# Designing a minibinder against a lytic transglycosylase

The target is a lytic transglycosylase from Erwiniaceae, a member of an enzyme family that cleaves bacterial peptidoglycan.

Target sequence: MTSMKLCALALCFSSFAQADCFNVAGKAFGLSPILLKAIAIKESKLNPTAINQANRNRTEDVCMMQINSVHFSRLSQLGVTRKRLLSEPCVCVSTGAWVLHGLFRQYGRSWDTVGMYNTGPSPARQKLRLRYAREVERIYRVLQQEESDQQQTLVASR

The site is mostly helical. The target offers nonpolar surface at V24, A28, F29, L78, V91 and W98, along with charged residues such as K27, R74, R84, E88 and R105.

The binder has 80 residues and meets this site mainly through helix 4, helped by helices 1 and 2 and a loop.

Starting binder: MKSEREELIEIFEEYMERLRRVYYNSDDDDEFSDLLDEMLRNPEIVEFLSEIFDDVPGISPDEKRQAFILLFLDYLKERQ

Modelled complex:
């Protein structure tokens, strides 16, 4: 077997034997890791140091999951500082999962509720919420198909 | 000669190791979450958390769950 195939496969999945942040956070809150990753792709394209300071209500969104600064006071009491969110990707992902879990508990498990991750629950923002939800769902379906293809390849190679 | 604090730390670390084993080895999607729920109901773990978060008024079960995950992530980093 050629070393090129082995190297290419290993490079695609990193040499790091670390926890998958989406898997840990998903298991912790009963959320799909694929859904959390779809949100991270939509929010920041998986950029762990993303910062958005253009919000009109003078808040900012930080890290891969774009955690809004409205949460920072309470999060800091729990040991989650702005610095940790930006420097520890799994802290960011777990915090985003915590936000989404709270929304699901309050408003139910639906794509509309996923849209609330971006816009909140305000009826006035329904069009924006639905657009966001559709974009996340599209990404989710692509990631879901990729996982299915990898599992078919693994089964076929046995 | 172990102090009460040292005993609580040992109990907590035993749970962290069980979470780690379940995380890496279990095919049951619910087993990790079920173990977290067991931890939330364990009086010794609740006592350990109160020592860590005694200045956090009105901490909810979801916030305790987030705190466990943060501690678990720190536990995994120590094992790298």
């Amino acid at each position: 077997m050629t070393s090129m195939k082995l190297c290419a496969l290993a490079l695609c999945f990193s040499s790091f034997a670390q926890a998958d942040c989406f898997n840990v956070a998903g298991k912790a809150f009963g959320l799909s890791p694929i859904l959390l990753k779809a949100i991270a792709i939509k929010e920041s394209k998986l950029n762990p140091t993303a910062i958005n300071q253009a919000n009109r209500n003078r808040t900012e969104d930080v890290c891969m999951m774009q955690i809004n600064s409205v949460h920072f006071s309470r999060l800091s009491q729990l040991g989650v500082t702005r610095k940790r969110l930006l420097s520890e990707p799994c802290v960011c992902v777990s915090t985003g999962a915590w936000v989404l879990h709270g929304l699901f508990r309050q408003y139910g498990r639906s794509w509309d509720t996923v849209g609330m991750y971006n816009t909140g629950p305000s009826p006035a923002r329904q069009k924006l919420r639905l657009r966001y939800a559709r974009e996340v769902e599209r990404i989710y379906r692509v990631l879901q198909q990729e996982e299915s293809d990898q599992q078919q390849t693994l089964v076929a190679s046995r | 000669m172990k102090s009460e604090r040292e005993e609580l730390i040992e109990i907590f670390e035993e749970y962290m190791e069980r979470l780690r084993r379940v995380y890496y080895n279990s095919d049951d999607d619910d087993e990790f979450s079920d173990l977290l729920d067991e931890m939330l109901r364990n009086p010794e773990i609740v006592e350990f958390l109160s020592e860590i978060f005694d200045d956090v008024p009105g901490i909810s079960p979801d916030e305790k769950r987030q705190a466990f995950i943060l501690l678990f992530l720190d536990y995994l980093k120590e094992r790298q």

Every structure and outcome here is a computed prediction, with no affinity measurement behind it. Each trial makes substitutions in the parent, the best design so far, and is compared with it.

## Trial 1: E63S and L73R

Both substitutions lie in helix 4. E63 forms a salt bridge with target R74 and lies against target L78 and W98, while L73 touches target C90. The pair is far inferior by the score and is discarded. The complex cannot be modelled reliably, so neither the lost acid nor the added charge can be singled out.

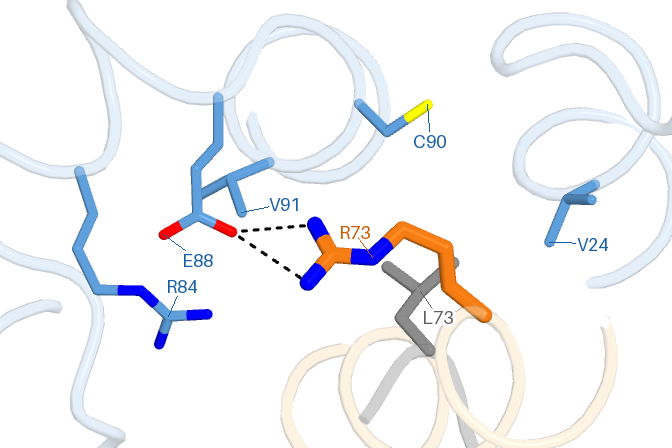
L73R near target V24, R84, E88, C90 and V91, with the old side chain gray, the new one orange and target residues blue. Dashes in these pictures mark polar contacts in a single prediction; the discussion ignores those that don't recur across predictions.

## Trial 2: E63M

The same glutamate, partner of target R74, now changes alone. By the score, the result is far inferior and the parent stays. Again there is no trustworthy pose. Methionine is long but uncharged, which suggests that the carboxylate facing R74 matters.

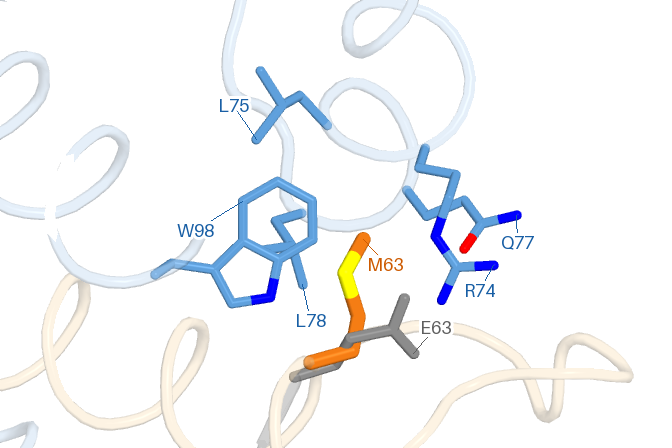
E63M near target R74, L78 and W98.

## Trial 3: Y23F

In helix 1, Y23 hydrogen-bonds to the backbone of target D20 and rests on target N23, V24 and K27. The variant scores about level with the parent and is not kept. F23 touches all four residues, and its backbone hydrogen-bonds to K27. The hydroxyl appears dispensable.

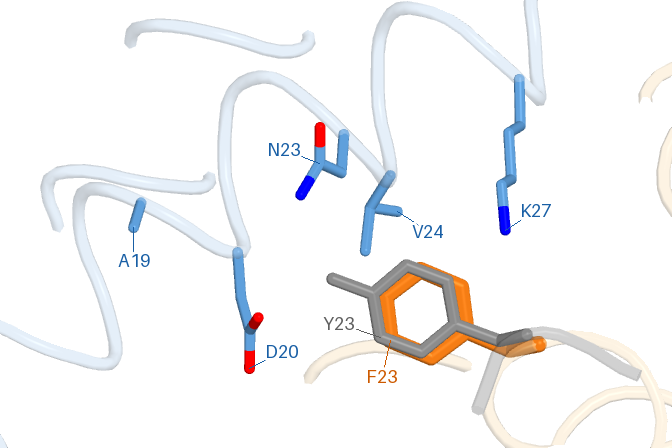
Y23F near target D20, N23, V24 and K27.

## Trial 4: L36F

L36, in helix 2, touches target A28. The score is essentially unchanged, as is the parent. F36 still reaches only A28, so the larger side chain seems to find nothing more to cover.

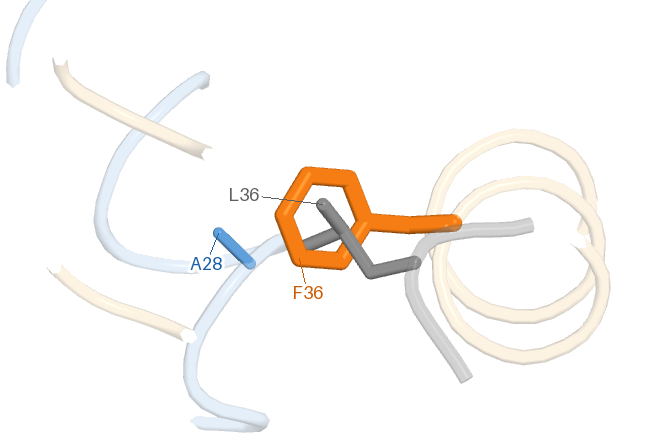
L36F beside target A28.

## Trial 5: Q66L

Q66, in helix 4, sits against target F29, S94 and W98 and hydrogen-bonds to target S94 and T95. This design is far superior by the score and becomes the parent. L66 keeps the packing and gives up both hydrogen bonds. Burying an amide costs it its bonds to water, so leucine probably suits this aromatic pocket better.

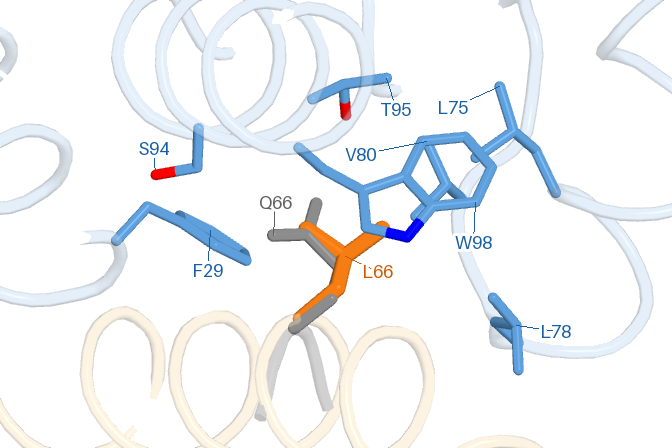
Q66L among target F29, S94, T95 and W98.

## Trial 6: Y23K and D74E

Y23 lies along target D20, N23, V24 and K27, hydrogen-bonding to D20. In helix 4, D74 pairs with target R84, close to the like charge of target E88. The score rates the pair inferior, and it is dropped. E74 keeps both relationships, whereas K23 has no lasting contact. Loss of the ring is the likelier cause, though it is not isolated.

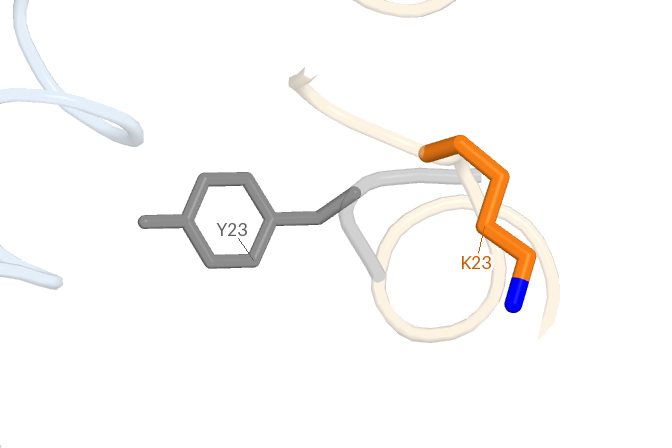
Y23K, with the old binder overlaid on the new pose and no target residue near enough to draw.

## Trial 7: I69L

I69, in helix 4, touches target A28. The variant is superior by the score and is carried forward with Q66L. L69 also reaches target F29 and S94, and binder F72 picks up target V24, although Y23 loses its hydrogen bonds to target D20. Leucine branches farther from the backbone than isoleucine, which plausibly improves both the fit and the helix.

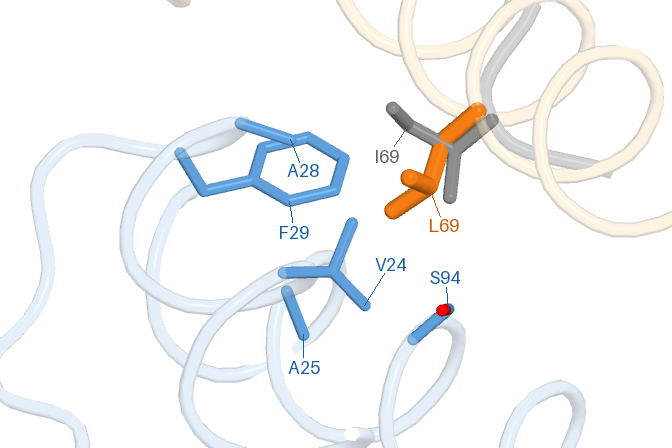
I69L near target V24, A28, F29 and S94.

## Trial 8: F53I and E63D

Loop residue F53 rests on target L78. E63 bridges to target R74 and touches target L78 and W98. Together the substitutions are superior by the score, and both enter the parent.

I53 keeps L78. D63 keeps the salt bridge and L78, and now hydrogen-bonds to W98. In the binder loop, D54 gains a backbone hydrogen bond with target Q77, while P57 and G58 lose theirs to R74. The shorter acid may fit better, but the credit cannot be divided.

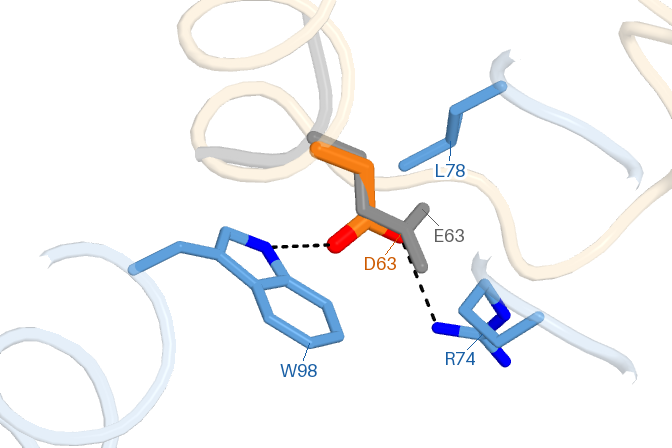
E63D near target R74, L78 and W98.

## Trial 9: Y23D and S60P

Y23 now hydrogen-bonds to target N23 and covers target V24 and K27, while loop residue S60 has no persistent contact. Inferior by the score, the pair is set aside. D23 only grazes K27, P60 stays out of contact, and the binder shifts, separating D54 from target Q77. The missing ring may be responsible, though proline could also reshape the loop.

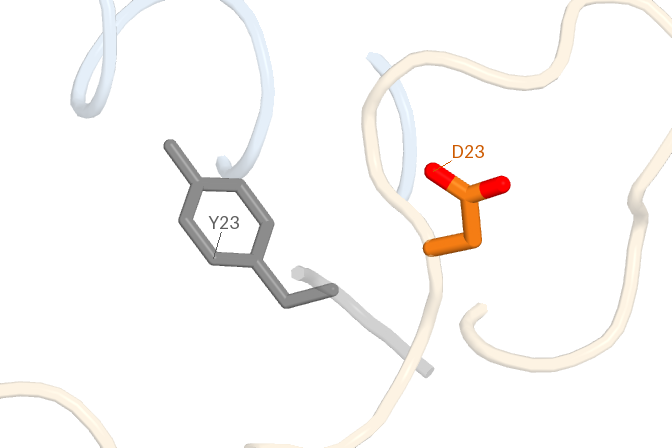
Y23D, with the old binder overlaid on the new pose and no target residue close enough to show.

## Trial 10: S33A and L40V

In helix 2, S33 brushes target K27 and A28, and L40 has no regular target contact. The score hardly moves, and the parent stands. The new residues are just as peripheral, which probably explains the tolerance. Binder D54 loses target Q77 without evident cost.

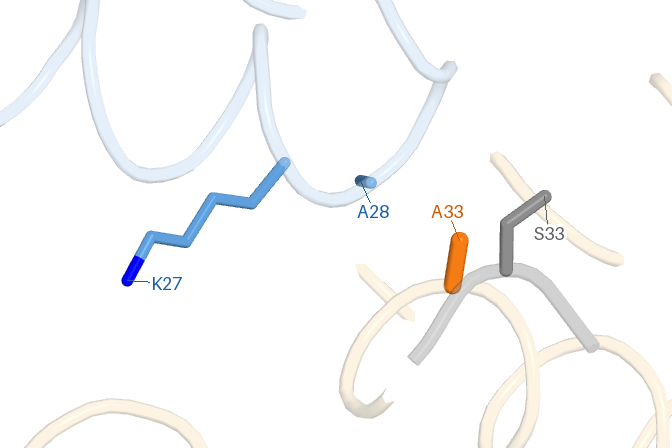
S33A near target K27 and A28.

## Trial 11: D54N and L70P

Loop residue D54 lies against target Q77, bonded backbone to backbone, and L70 in helix 4 touches target V91. This combination is inferior by the score and is not adopted. N54 only skims target S76 and Q77. P70 keeps V91, but binder I53 loses target L78 and L66 loses target F29. Proline lacks the amide hydrogen that a helix needs, making it the likelier, though unproven, cause.

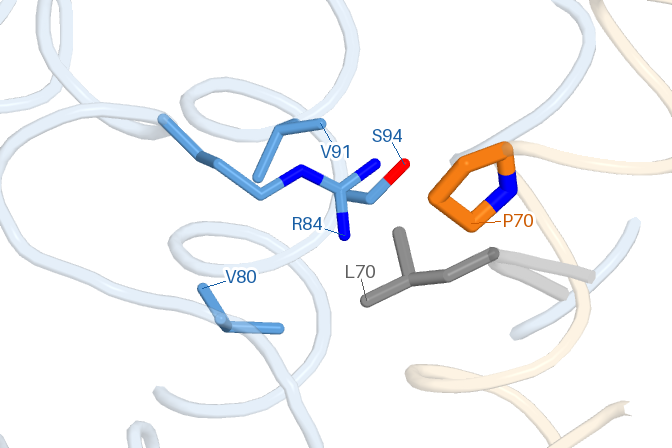
L70P near target V80, R84, V91 and S94.

## Trial 12: D63V and R65W

D63 engages target R74, L78 and W98. R65, also in helix 4, hydrogen-bonds to the backbone of target A28 and leans on target F29. The score marks the pair far inferior, so the parent remains. No dependable pose emerges. Losing the acid would fit trial 2, but the bulky tryptophan may contribute.

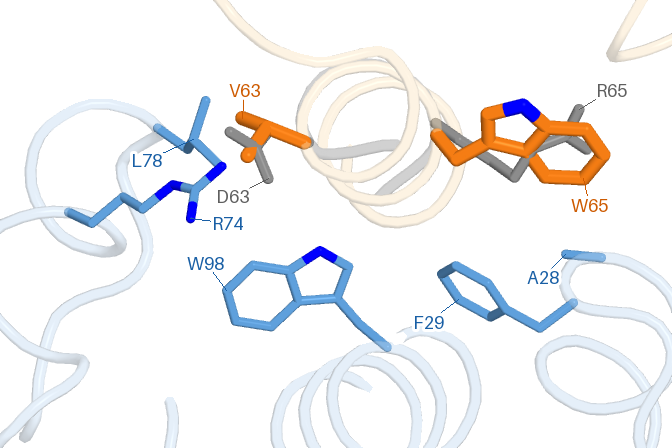
D63V and R65W near target A28, F29, R74, L78 and W98.

## Trial 13: I59W

Loop residue I59 touches target Q77 and L78. The substitution proves inferior by the score and is dropped. W59 keeps both contacts, but binder I53 loses L78 and D54 loses Q77. The large ring probably crowds its loop neighbours away.

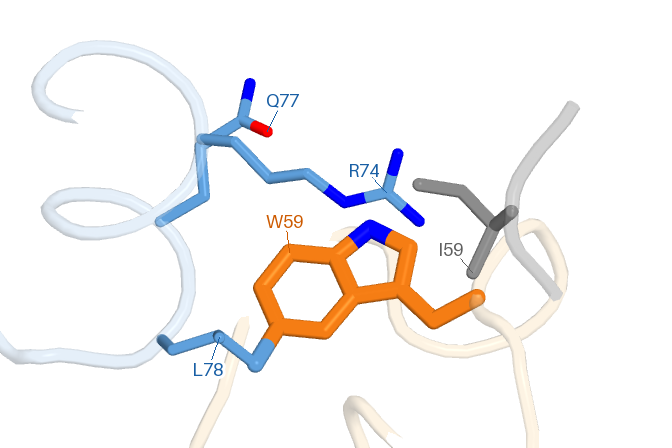
I59W near target R74, Q77 and L78.

## Trial 14: I53K and F72M

I53 rests on target L78, and F72 in helix 4 on target V24. By the score the variant is far inferior, and neither substitution is kept. Both new side chains scarcely reach their partners. Binder I59 also loses L78, and D54 loses target Q77. Weakening two nonpolar patches at once is a plausible cause.

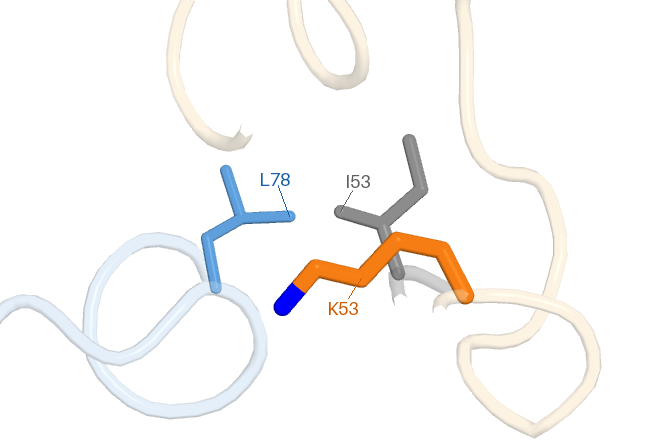
I53K near target L78, with the old binder overlaid on the new pose.

## Trial 15: V56T

Loop residue V56 makes only glancing contact with target Q77. The score is comparable to that of the parent, which is retained. T56 adds a hydrogen bond to Q77, perhaps merely replacing one to water.

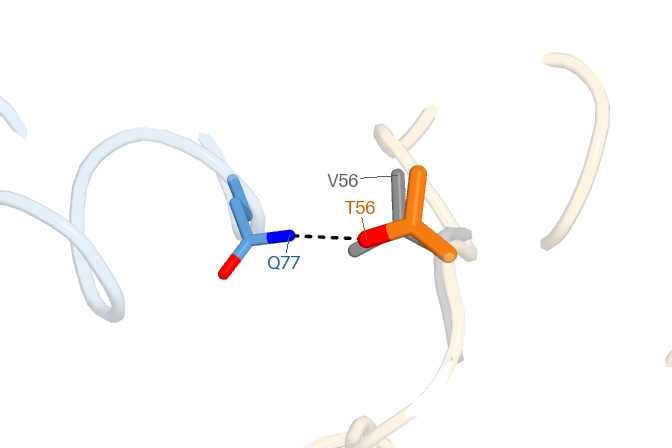
V56T beside target Q77.

## Trial 16: L66A and L73M

L66 sits against target F29, S94 and W98, and L73 against target V24 and C90. The design comes out far inferior by the score and is discarded. A66 keeps only W98, while M73 extends its contacts to target V91 and S94. An underfilled pocket at binder position 66 is the likely cause, although methionine is not tested alone.

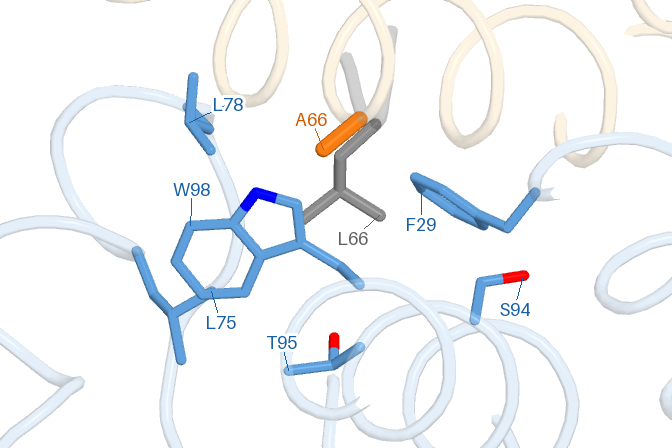
L66A among target F29, S94, T95 and W98.

## Trial 17: Y23F and D54E

Y23 covers target N23, V24 and K27, hydrogen-bonding to N23, and D54 holds target Q77. The pair is on a par with the parent by the score and is not taken up. F23 keeps the packing and adds target D20. E54 preserves the bond to Q77, as expected for one made through the backbone.

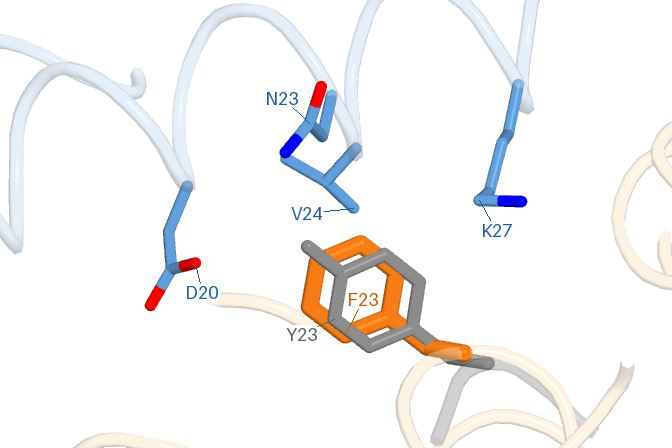
Y23F near target D20, N23, V24 and K27.

## Trial 18: R65E

R65 touches target F29 and hydrogen-bonds to the backbone of target A28. Reversing its charge is inferior by the score, and the parent stays. E65 keeps F29 but loses the hydrogen bond, which a carboxylate cannot donate to a carbonyl. That loss probably explains the result.

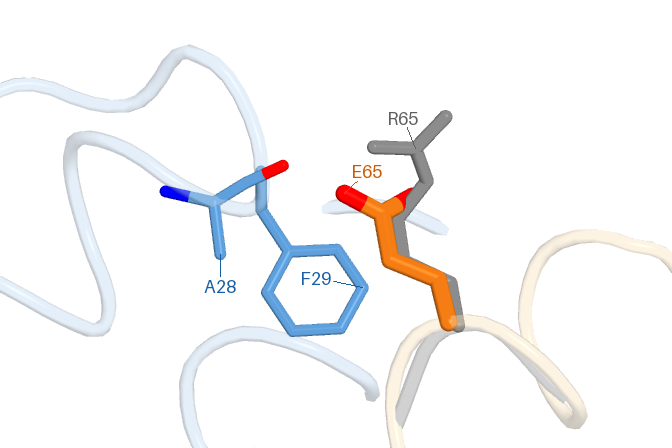
R65E near target A28 and F29.

## The best design

The best design comes from trial 8 and carries F53I, E63D, Q66L and I69L. It is far superior to the start by the score, and its interface is predicted with confidence.

Final binder: MKSEREELIEIFEEYMERLRRVYYNSDDDDEFSDLLDEMLRNPEIVEFLSEIIDDVPGISPDDKRLAFLLLFLDYLKERQ

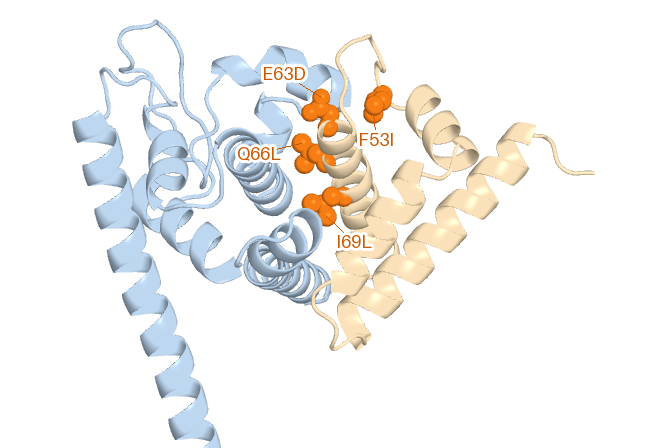
The final complex, with the target pale blue, the binder pale orange and the side chains that differ from the start as orange spheres.

## What this target wants

The predictions favor an intact helix 4 with a nonpolar centre: leucine at binder position 66, against target F29 and W98, and at 69, against target A28. Binder L70, F72 and L73 extend this surface, although none is varied alone.

Beside that centre, the predictions favor an acid at binder position 63 for target R74, and arginine at 65 for the backbone of target A28. Binder D62, D74 and K77 form further modelled salt bridges, with target R105, R84 and E88 respectively, whose value is not established.

At the edges, they favor an aromatic ring at binder position 23 and nonpolar residues at 53 and 59 over target L78. Binder positions 33, 36, 40 and 56 tolerate the substitutions tried.

The predictions argue against an uncharged residue at binder position 63, an acid at 65, and glutamine at 66 or tryptophan at 59. Evidence from paired substitutions also cautions against alanine at 66, charges at 23, 53 or 73, and proline within helix 4.